# Substitutions in a nanobody against a Francisella tularensis TolC family protein

Target sequence, possibly one domain of the protein: IYAKDEQTIITDTITAYFELLRAEQALKFQFANEAWNKKLYLTQKYQYNSGMVSYADFKTTAAQYRQAIADRVNAQRNFINAK

Starting nanobody: QVQLVESGGGLVQAGDSLRLSCAASGRTFSSYAMGWFRQALGKEREFVAVISAGGGFTYYTDSVKGRFTISRDNAKNTVYLQMNSLKPEDTAVYYCARSRRRTGNLSIDEDGYAYWGQGTQVTVSS

Folding the sequences together gives this model.
């Protein structure tokens, strides 16, 4: 470990930097995706409570919002780990 | 099996517009998100844009925001990429891709996509 040569250290540093940029872009995307799914969920919740959409359709949208939250949390963890 | 066929590529001058089309075979097109990726010579394939199955959500890589518009017509099983104000750095092979999962998840990573077209070349001269 201590014996890593200079070219390997430079390569590892460059690789780590691009992984951080990738994690940052993924997190930015996941915030946008979560925000959109939240809006859709709230709209469908109102429509379901008003009898305008089926329980099955509402359940699908709610699951999509829960998945979007999970994906954003995961992207935050990945970004923190890339630092 | 799903087949994706891109068309509409070509050679244009900087500032010009092009519209790419991607025709999808199969029955369940409207249940899946669709994406566009591109690969310039000597570079890794990169995300360009994604559209949700219903068309209500779109997302773009920063370098194309405001210039490119992704859209879809579920009756025609087709996704489009309208490319305005083209720049030489937009030169690449453009790929259409269909998401891996039906219910979920839009993705900016290649891993989120199960089916890919053959690609269409876009070349923008200065």
């Amino acid at each position: 470990i201590y014996a890593k040569d200079e070219q390997t250290i430079i390569t590892d540093t460059i690789t780590a930097y691009f992984e951080l940029l990738r994690a940052e872009q993924a997190l930015k995307f996941q915030f946008a995706n979560e925000a959109w799914n939240k809006k859709l969920y709230l709209t469908q919740k109102y429509q379901y409570n008003s009898g305008m959409v089926s329980y099955a359709d509402f359940k699908t949208t709610a699951a999509q919002y829960r998945q979007a939250i999970a994906d954003r949390v995961n992207a935050q963890r990945n970004f923190i780990n890339a630092k | 099996q799903v087949q994706l066929v891109e068309s509409g590529g070509g050679l244009v001058q900087a500032g010009d517009s092009l519209r790419l089309s991607c025709a999808a075979s199969g029955r369940t097109f409207s249940s899946y998100a669709m994406g566009w990726f591109r690969q310039a010579l000597g570079k890794e394939r990169e995300f360009v844009a994604v559209i949700s199955a219903g068309g209500g959500f779109t997302y773009y890589t920063d370098s194309v925001k405001g210039r490119f518009t992704i859209s879809r017509d579920n009756a025609k099983n087709t996704v489009y990429l309208q490319m305005n104000s083209l720049k030489p750095e937009d030169t690449a092979v453009y790929y259409c891709a269909r998401s891996r999962r039906r219910t979920g998840n839009l993705s900016i990573d290649e891993d989120g996509y199960a089916y890919w077209g053959q690609g269409t070349q876009v070349t923008v001269s200065s």

The site is a helical surface of the target. Its F29 is covered by binder Y59, L106 and I108, its A32 by F57 and Y59, and its W36 by S52 and F57. Binder D62, in the framework, forms a salt bridge with target K28.

Residues are numbered sequentially along each chain, not by an antibody scheme. All substitutions are in the binder, and each mutant is compared with the parent, the best design so far. Every structure and binding outcome here is predicted, and none is measured.

## The loops around target F29 and A32

Q: Binder S107, in CDR3, grazes target F29. Does S107I favour or disfavour binding?

A: It strongly disfavours predicted binding, and no reliable pose emerges. Isoleucine might seem a natural partner for an aromatic ring, but its branched side chain may crowd this spot or distort the loop.

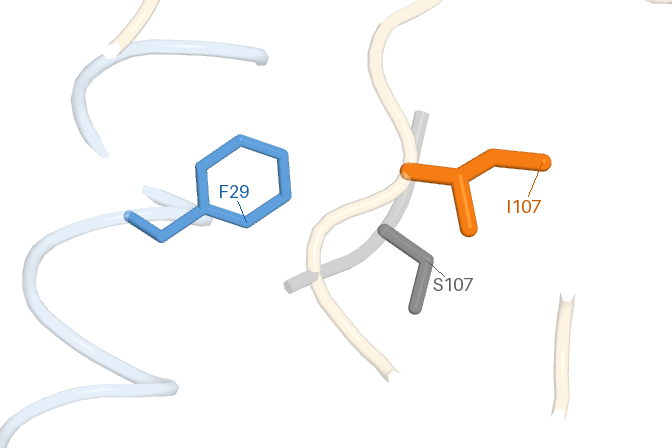
S107I overlaid on the parent's pose near target F29, with the old side chain gray, the new one orange and target residues blue. In every panel, a dashed line is a polar contact in that particular model; a bond that most other predictions lack is treated as absent in the text.

Q: In CDR2, S52 rests on target W36, F57 on A32, N33 and W36, and Y59 on F29 and A32. Are S52I, F57W and Y59R together a good idea or a bad one?

A: A bad one: predicted affinity drops steeply, and the model cannot place the binder with confidence. Extra bulk at 57 or charge at 59 could disturb the packing, but this mutant cannot separate the causes.

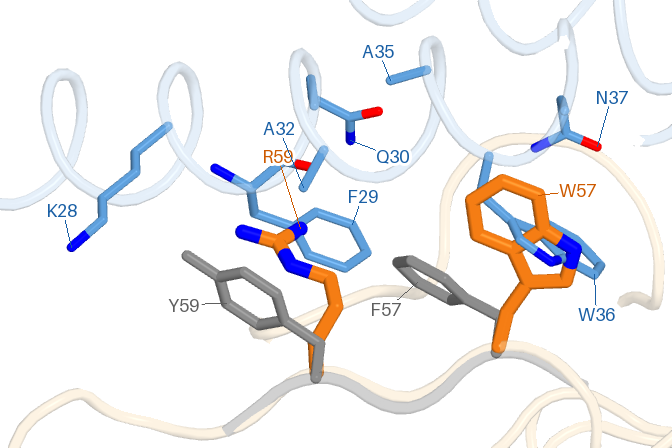
F57W and Y59R overlaid on the parent's pose, with target residues including F29, A32 and W36.

Q: F57 and Y59 share target A32, and S107 brushes F29. How do F57L, Y59I and S107L alter the interaction?

A: The modelled interaction is greatly diminished, with no dependable pose. All three new side chains are hydrophobic, so hydrophobicity alone seems insufficient. The flat rings may matter, or position 107 may again resist bulk.

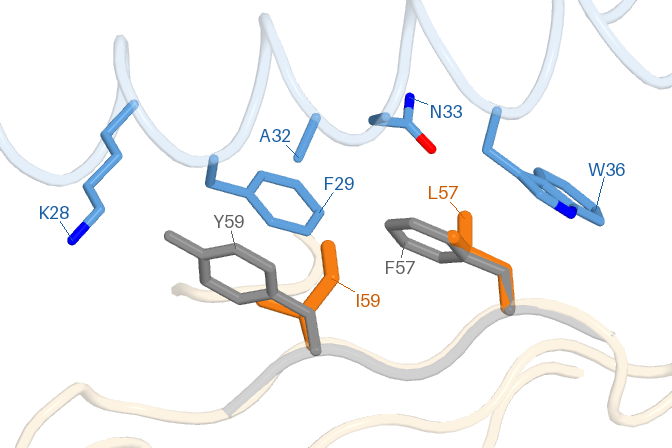
F57L and Y59I overlaid on the parent's pose, with target residues including F29, A32 and W36.

Q: G56, in CDR2, skims target W36, while Y59 and L106 press on F29. Do G56N, Y59E and L106F make a weaker binder?

A: Yes, far weaker in the prediction, and its placement is uncertain. Possible causes include lost glycine flexibility, a charge on a nonpolar patch and an oversized ring at 106.

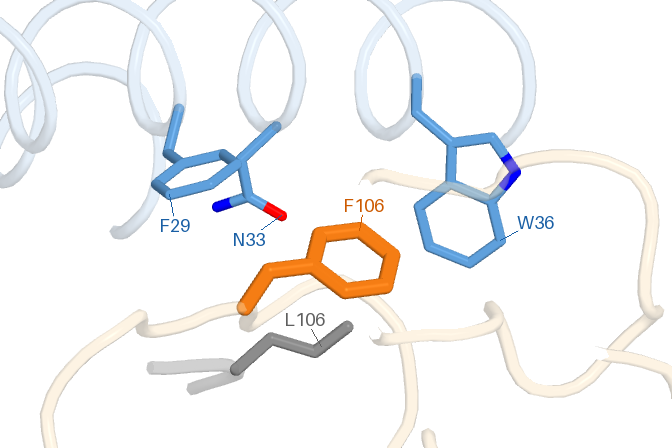
L106F with target F29, N33 and W36.

Q: G56 lies at the edge of target W36, and Y59 and CDR3's I108 both contact F29. Is there a binding penalty from G56R, Y59E and I108F?

A: Yes, a large predicted penalty, with no trustworthy pose. Y59E recurs from the previous mutant, which makes it a suspect, although both mutants also replace G56 and enlarge a CDR3 contact.

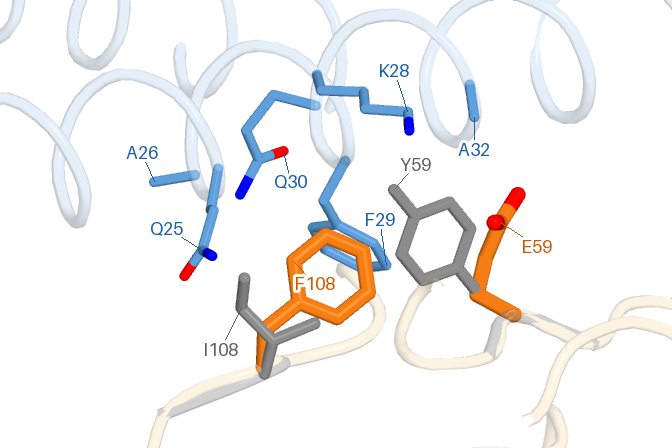
I108F and Y59E overlaid on the parent's pose, with target residues including Q25, F29 and A32.

Q: Y59 and L106 lie against target F29, while CDR3's N105 has no lasting contact. Do Y59M, N105R and L106W favour or disfavour binding?

A: They heavily disfavour computed binding, and the pose is unresolved. Two partners of F29 change shape at once, which plausibly spoils the fit. None of these mutants is carried forward.

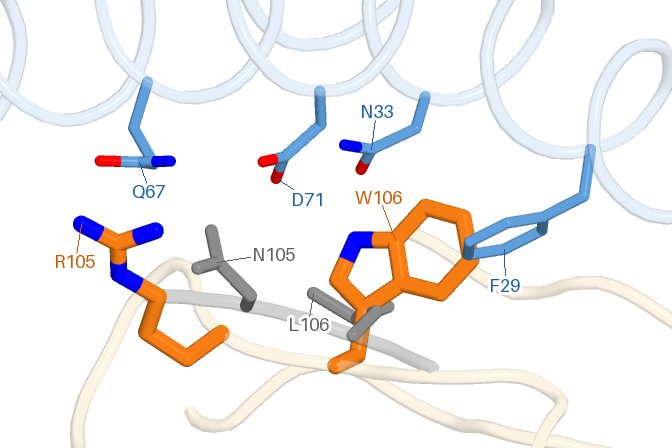
L106W and N105R overlaid on the parent's pose, with target F29, N33, Q67 and D71.

## The W36 side and the CDR3 loop

Q: S52 sits on target W36, whereas S99 and T103, in CDR3, make no steady contact. Are S52Y, S99G and T103K a good idea or a bad one?

A: A good one: predicted affinity rises, and this mutant becomes the parent. Y52 reaches both W36 and L40 of the target, K103 makes a backbone hydrogen bond to Q64, and G99 stays out of contact. Binder K65 also no longer sits close to the like-charged target K28. Broader nonpolar packing and the new bond probably help, though no single substitution can take the credit.

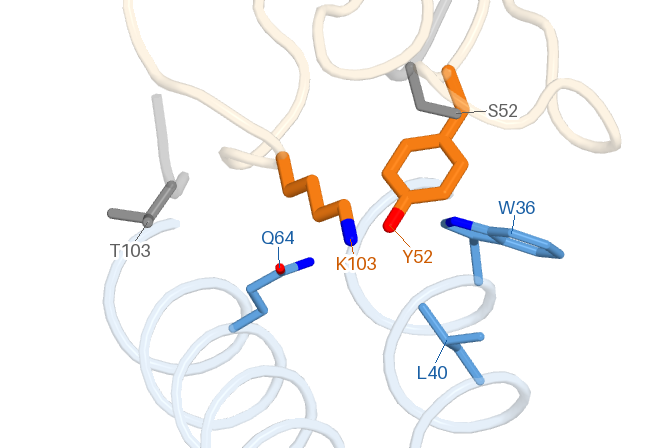
S52Y and T103K with target W36, L40 and Q64.

Q: R102, in CDR3, has no regular partner on the target. How does R102S alter the interaction?

A: It leaves the predicted interaction essentially unaltered, so the parent stays. Serine finds no partner either, suggesting that this charge contributes little.

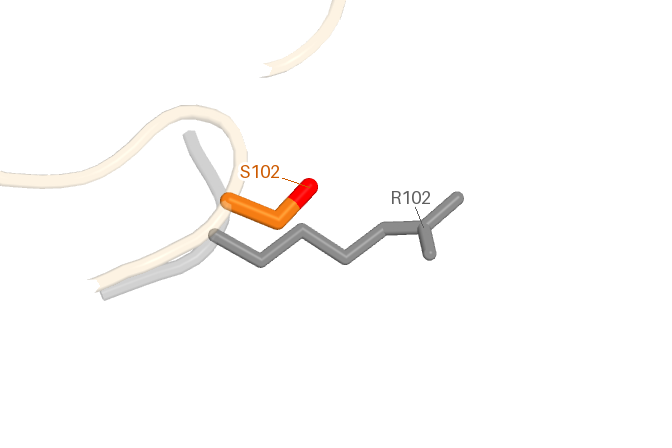
R102S, with no target residue near enough to draw.

Q: In this parent, N105 lightly touches target N33, N37, Q64, Q67, A68 and D71. Does N105S make a weaker binder?

A: No, predicted binding is about the same, and N105 is kept. Serine brushes only Q67 and D71, so the lost glancing contacts were probably worth little.

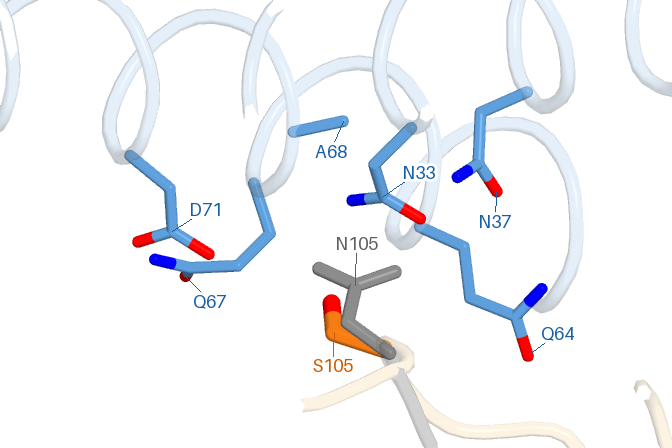
N105S with target N33, N37, Q64, Q67, A68 and D71.

Q: A53, next to Y52 in CDR2, makes no consistent target contact. Is there a binding penalty from A53K?

A: None; the prediction shows a bonus, and this mutant is the new parent. K53 makes no consistent contact itself, but K103 now packs against target T60. The effect may be indirect, perhaps through loop positioning, and the contacts do not establish how.

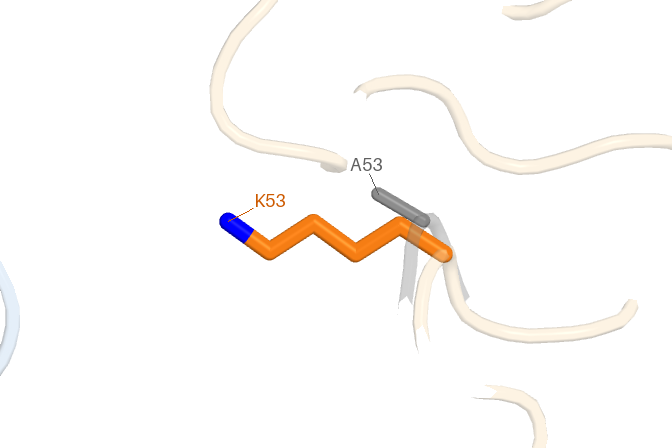
A53K, with no target residue near enough to draw.

## The hydrophobic strip from F29 to L40

Q: I108 leans on target F29. Does I108E favour or disfavour binding?

A: It sharply disfavours predicted binding, leaving no credible pose, and is discarded. A carboxylate against a phenyl ring would likely give up water without gaining a partner, while isoleucine's nonpolar packing is lost.

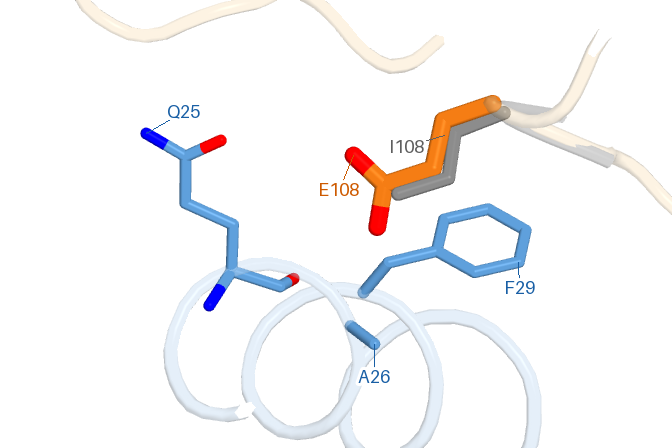
I108E overlaid on the parent's pose, with target Q25, A26 and F29.

Q: Y59 spans target F29 and A32. Is Y59R on its own a good idea or a bad one?

A: A bad one: computed affinity plunges and the binder has no settled placement, so Y59 stays. Arginine removes the ring and brings positive charge near target K28. Since mutants carrying glutamate, isoleucine or methionine here also fare badly, albeit with other changes, the missing ring is a plausible common cause.

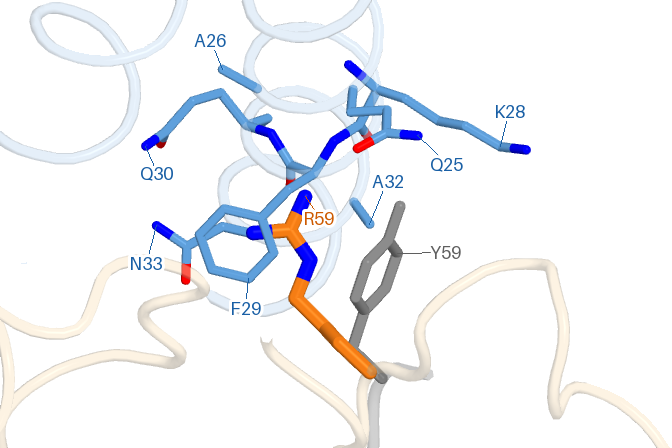
Y59R overlaid on the parent's pose, with target residues including K28, F29 and A32.

Q: Y52 covers target W36 and L40. How does Y52F alter the interaction?

A: The modelled interaction is practically unaltered, and the parent is retained. Phenylalanine keeps both contacts, implying that the ring does the packing and the hydroxyl is dispensable.

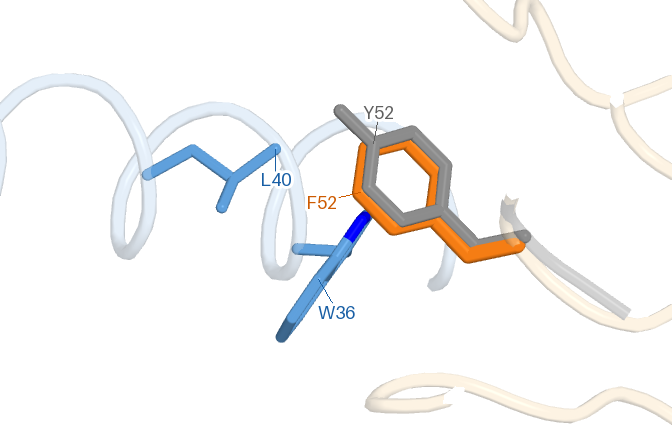
Y52F with target W36 and L40.

Q: F57 now rests against target A32 and W36. Does F57Y make a weaker binder?

A: Yes, it is predicted to be weaker, so F57 remains. Tyrosine keeps W36 but loses A32. Unlike position 52, this spot seems to have no room or partner for a hydroxyl, which may shift the ring.

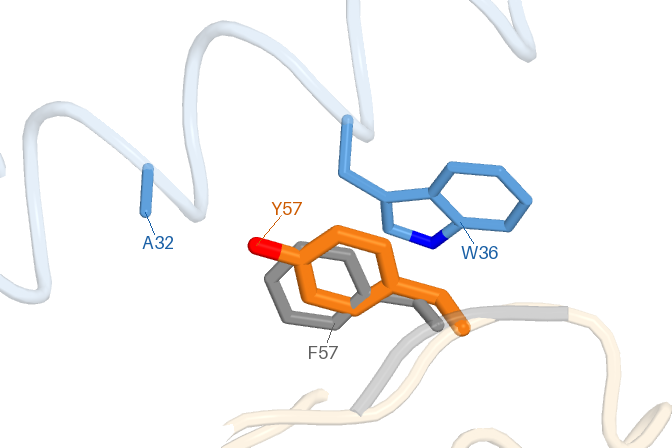
F57Y with target A32 and W36.

## The periphery of CDR3

Q: In the K53 parent, N105 only grazes target Q64. Is there a binding penalty from N105S here?

A: None is predicted, and no bonus either, so the parent stands. S105 has no steady contact. A salt bridge appears between binder E44 and target R22, a reminder that an extra contact need not improve the whole.

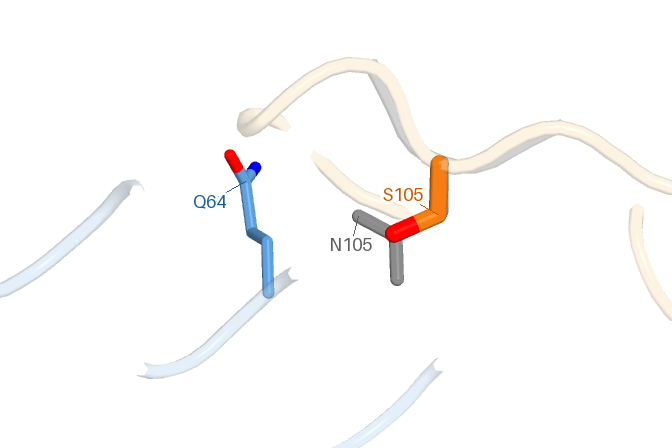
N105S with target Q64.

Q: R101, in CDR3, holds no stable contact with the target. Does R101S favour or disfavour binding?

A: It does neither in the prediction, and is not adopted. Serine is also out of contact, so this arginine, like R102, appears to add little.

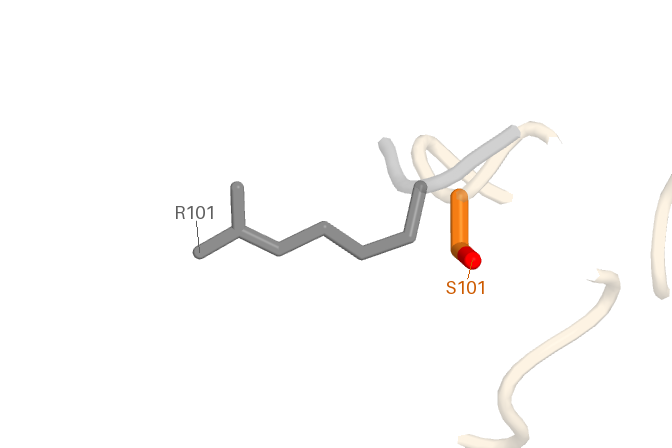
R101S, with no target residue near enough to draw.

## The whole interface

The best design carries S52Y, A53K, S99G and T103K. It has a confidently modelled interface and is predicted to bind far better than the starting nanobody.

Final sequence: QVQLVESGGGLVQAGDSLRLSCAASGRTFSSYAMGWFRQALGKEREFVAVIYKGGGFTYYTDSVKGRFTISRDNAKNTVYLQMNSLKPEDTAVYYCARGRRRKGNLSIDEDGYAYWGQGTQVTVSS

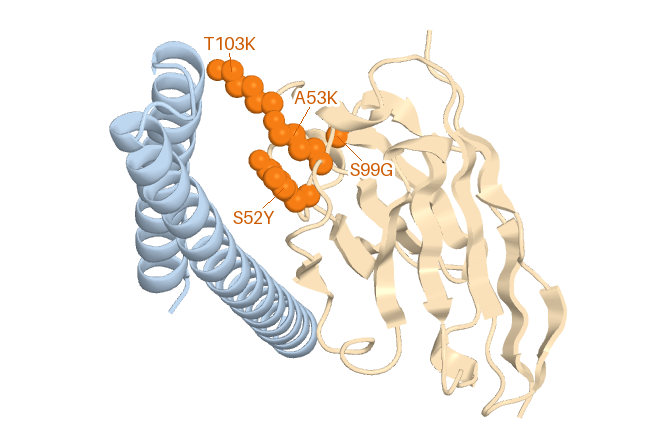
The final complex, with the target pale blue, the binder pale orange and side chains that differ from the start as orange spheres.

The predictions favour close nonpolar packing along target F29, A32, W36 and L40. Around F29, that means binder Y59 with the aliphatic L106 and I108, and a small serine at 107. Across A32 and W36 they favour phenylalanine at 57, and over W36 and L40 either tyrosine or phenylalanine at 52.

At the margins, the favoured design keeps the salt bridge from D62 to target K28, and K103 packs on T60 with a backbone hydrogen bond to Q64. Lysine at 53 helps without a steady contact, while G99 is never tested alone. Positions 101, 102 and 105 each tolerate serine.

The predictions argue against arginine at 59, glutamate at 108, isoleucine at 107 and tyrosine at 57. Replacing G56 or putting larger rings at 57, 106 or 108 also looks risky, though that evidence comes only from combined substitutions.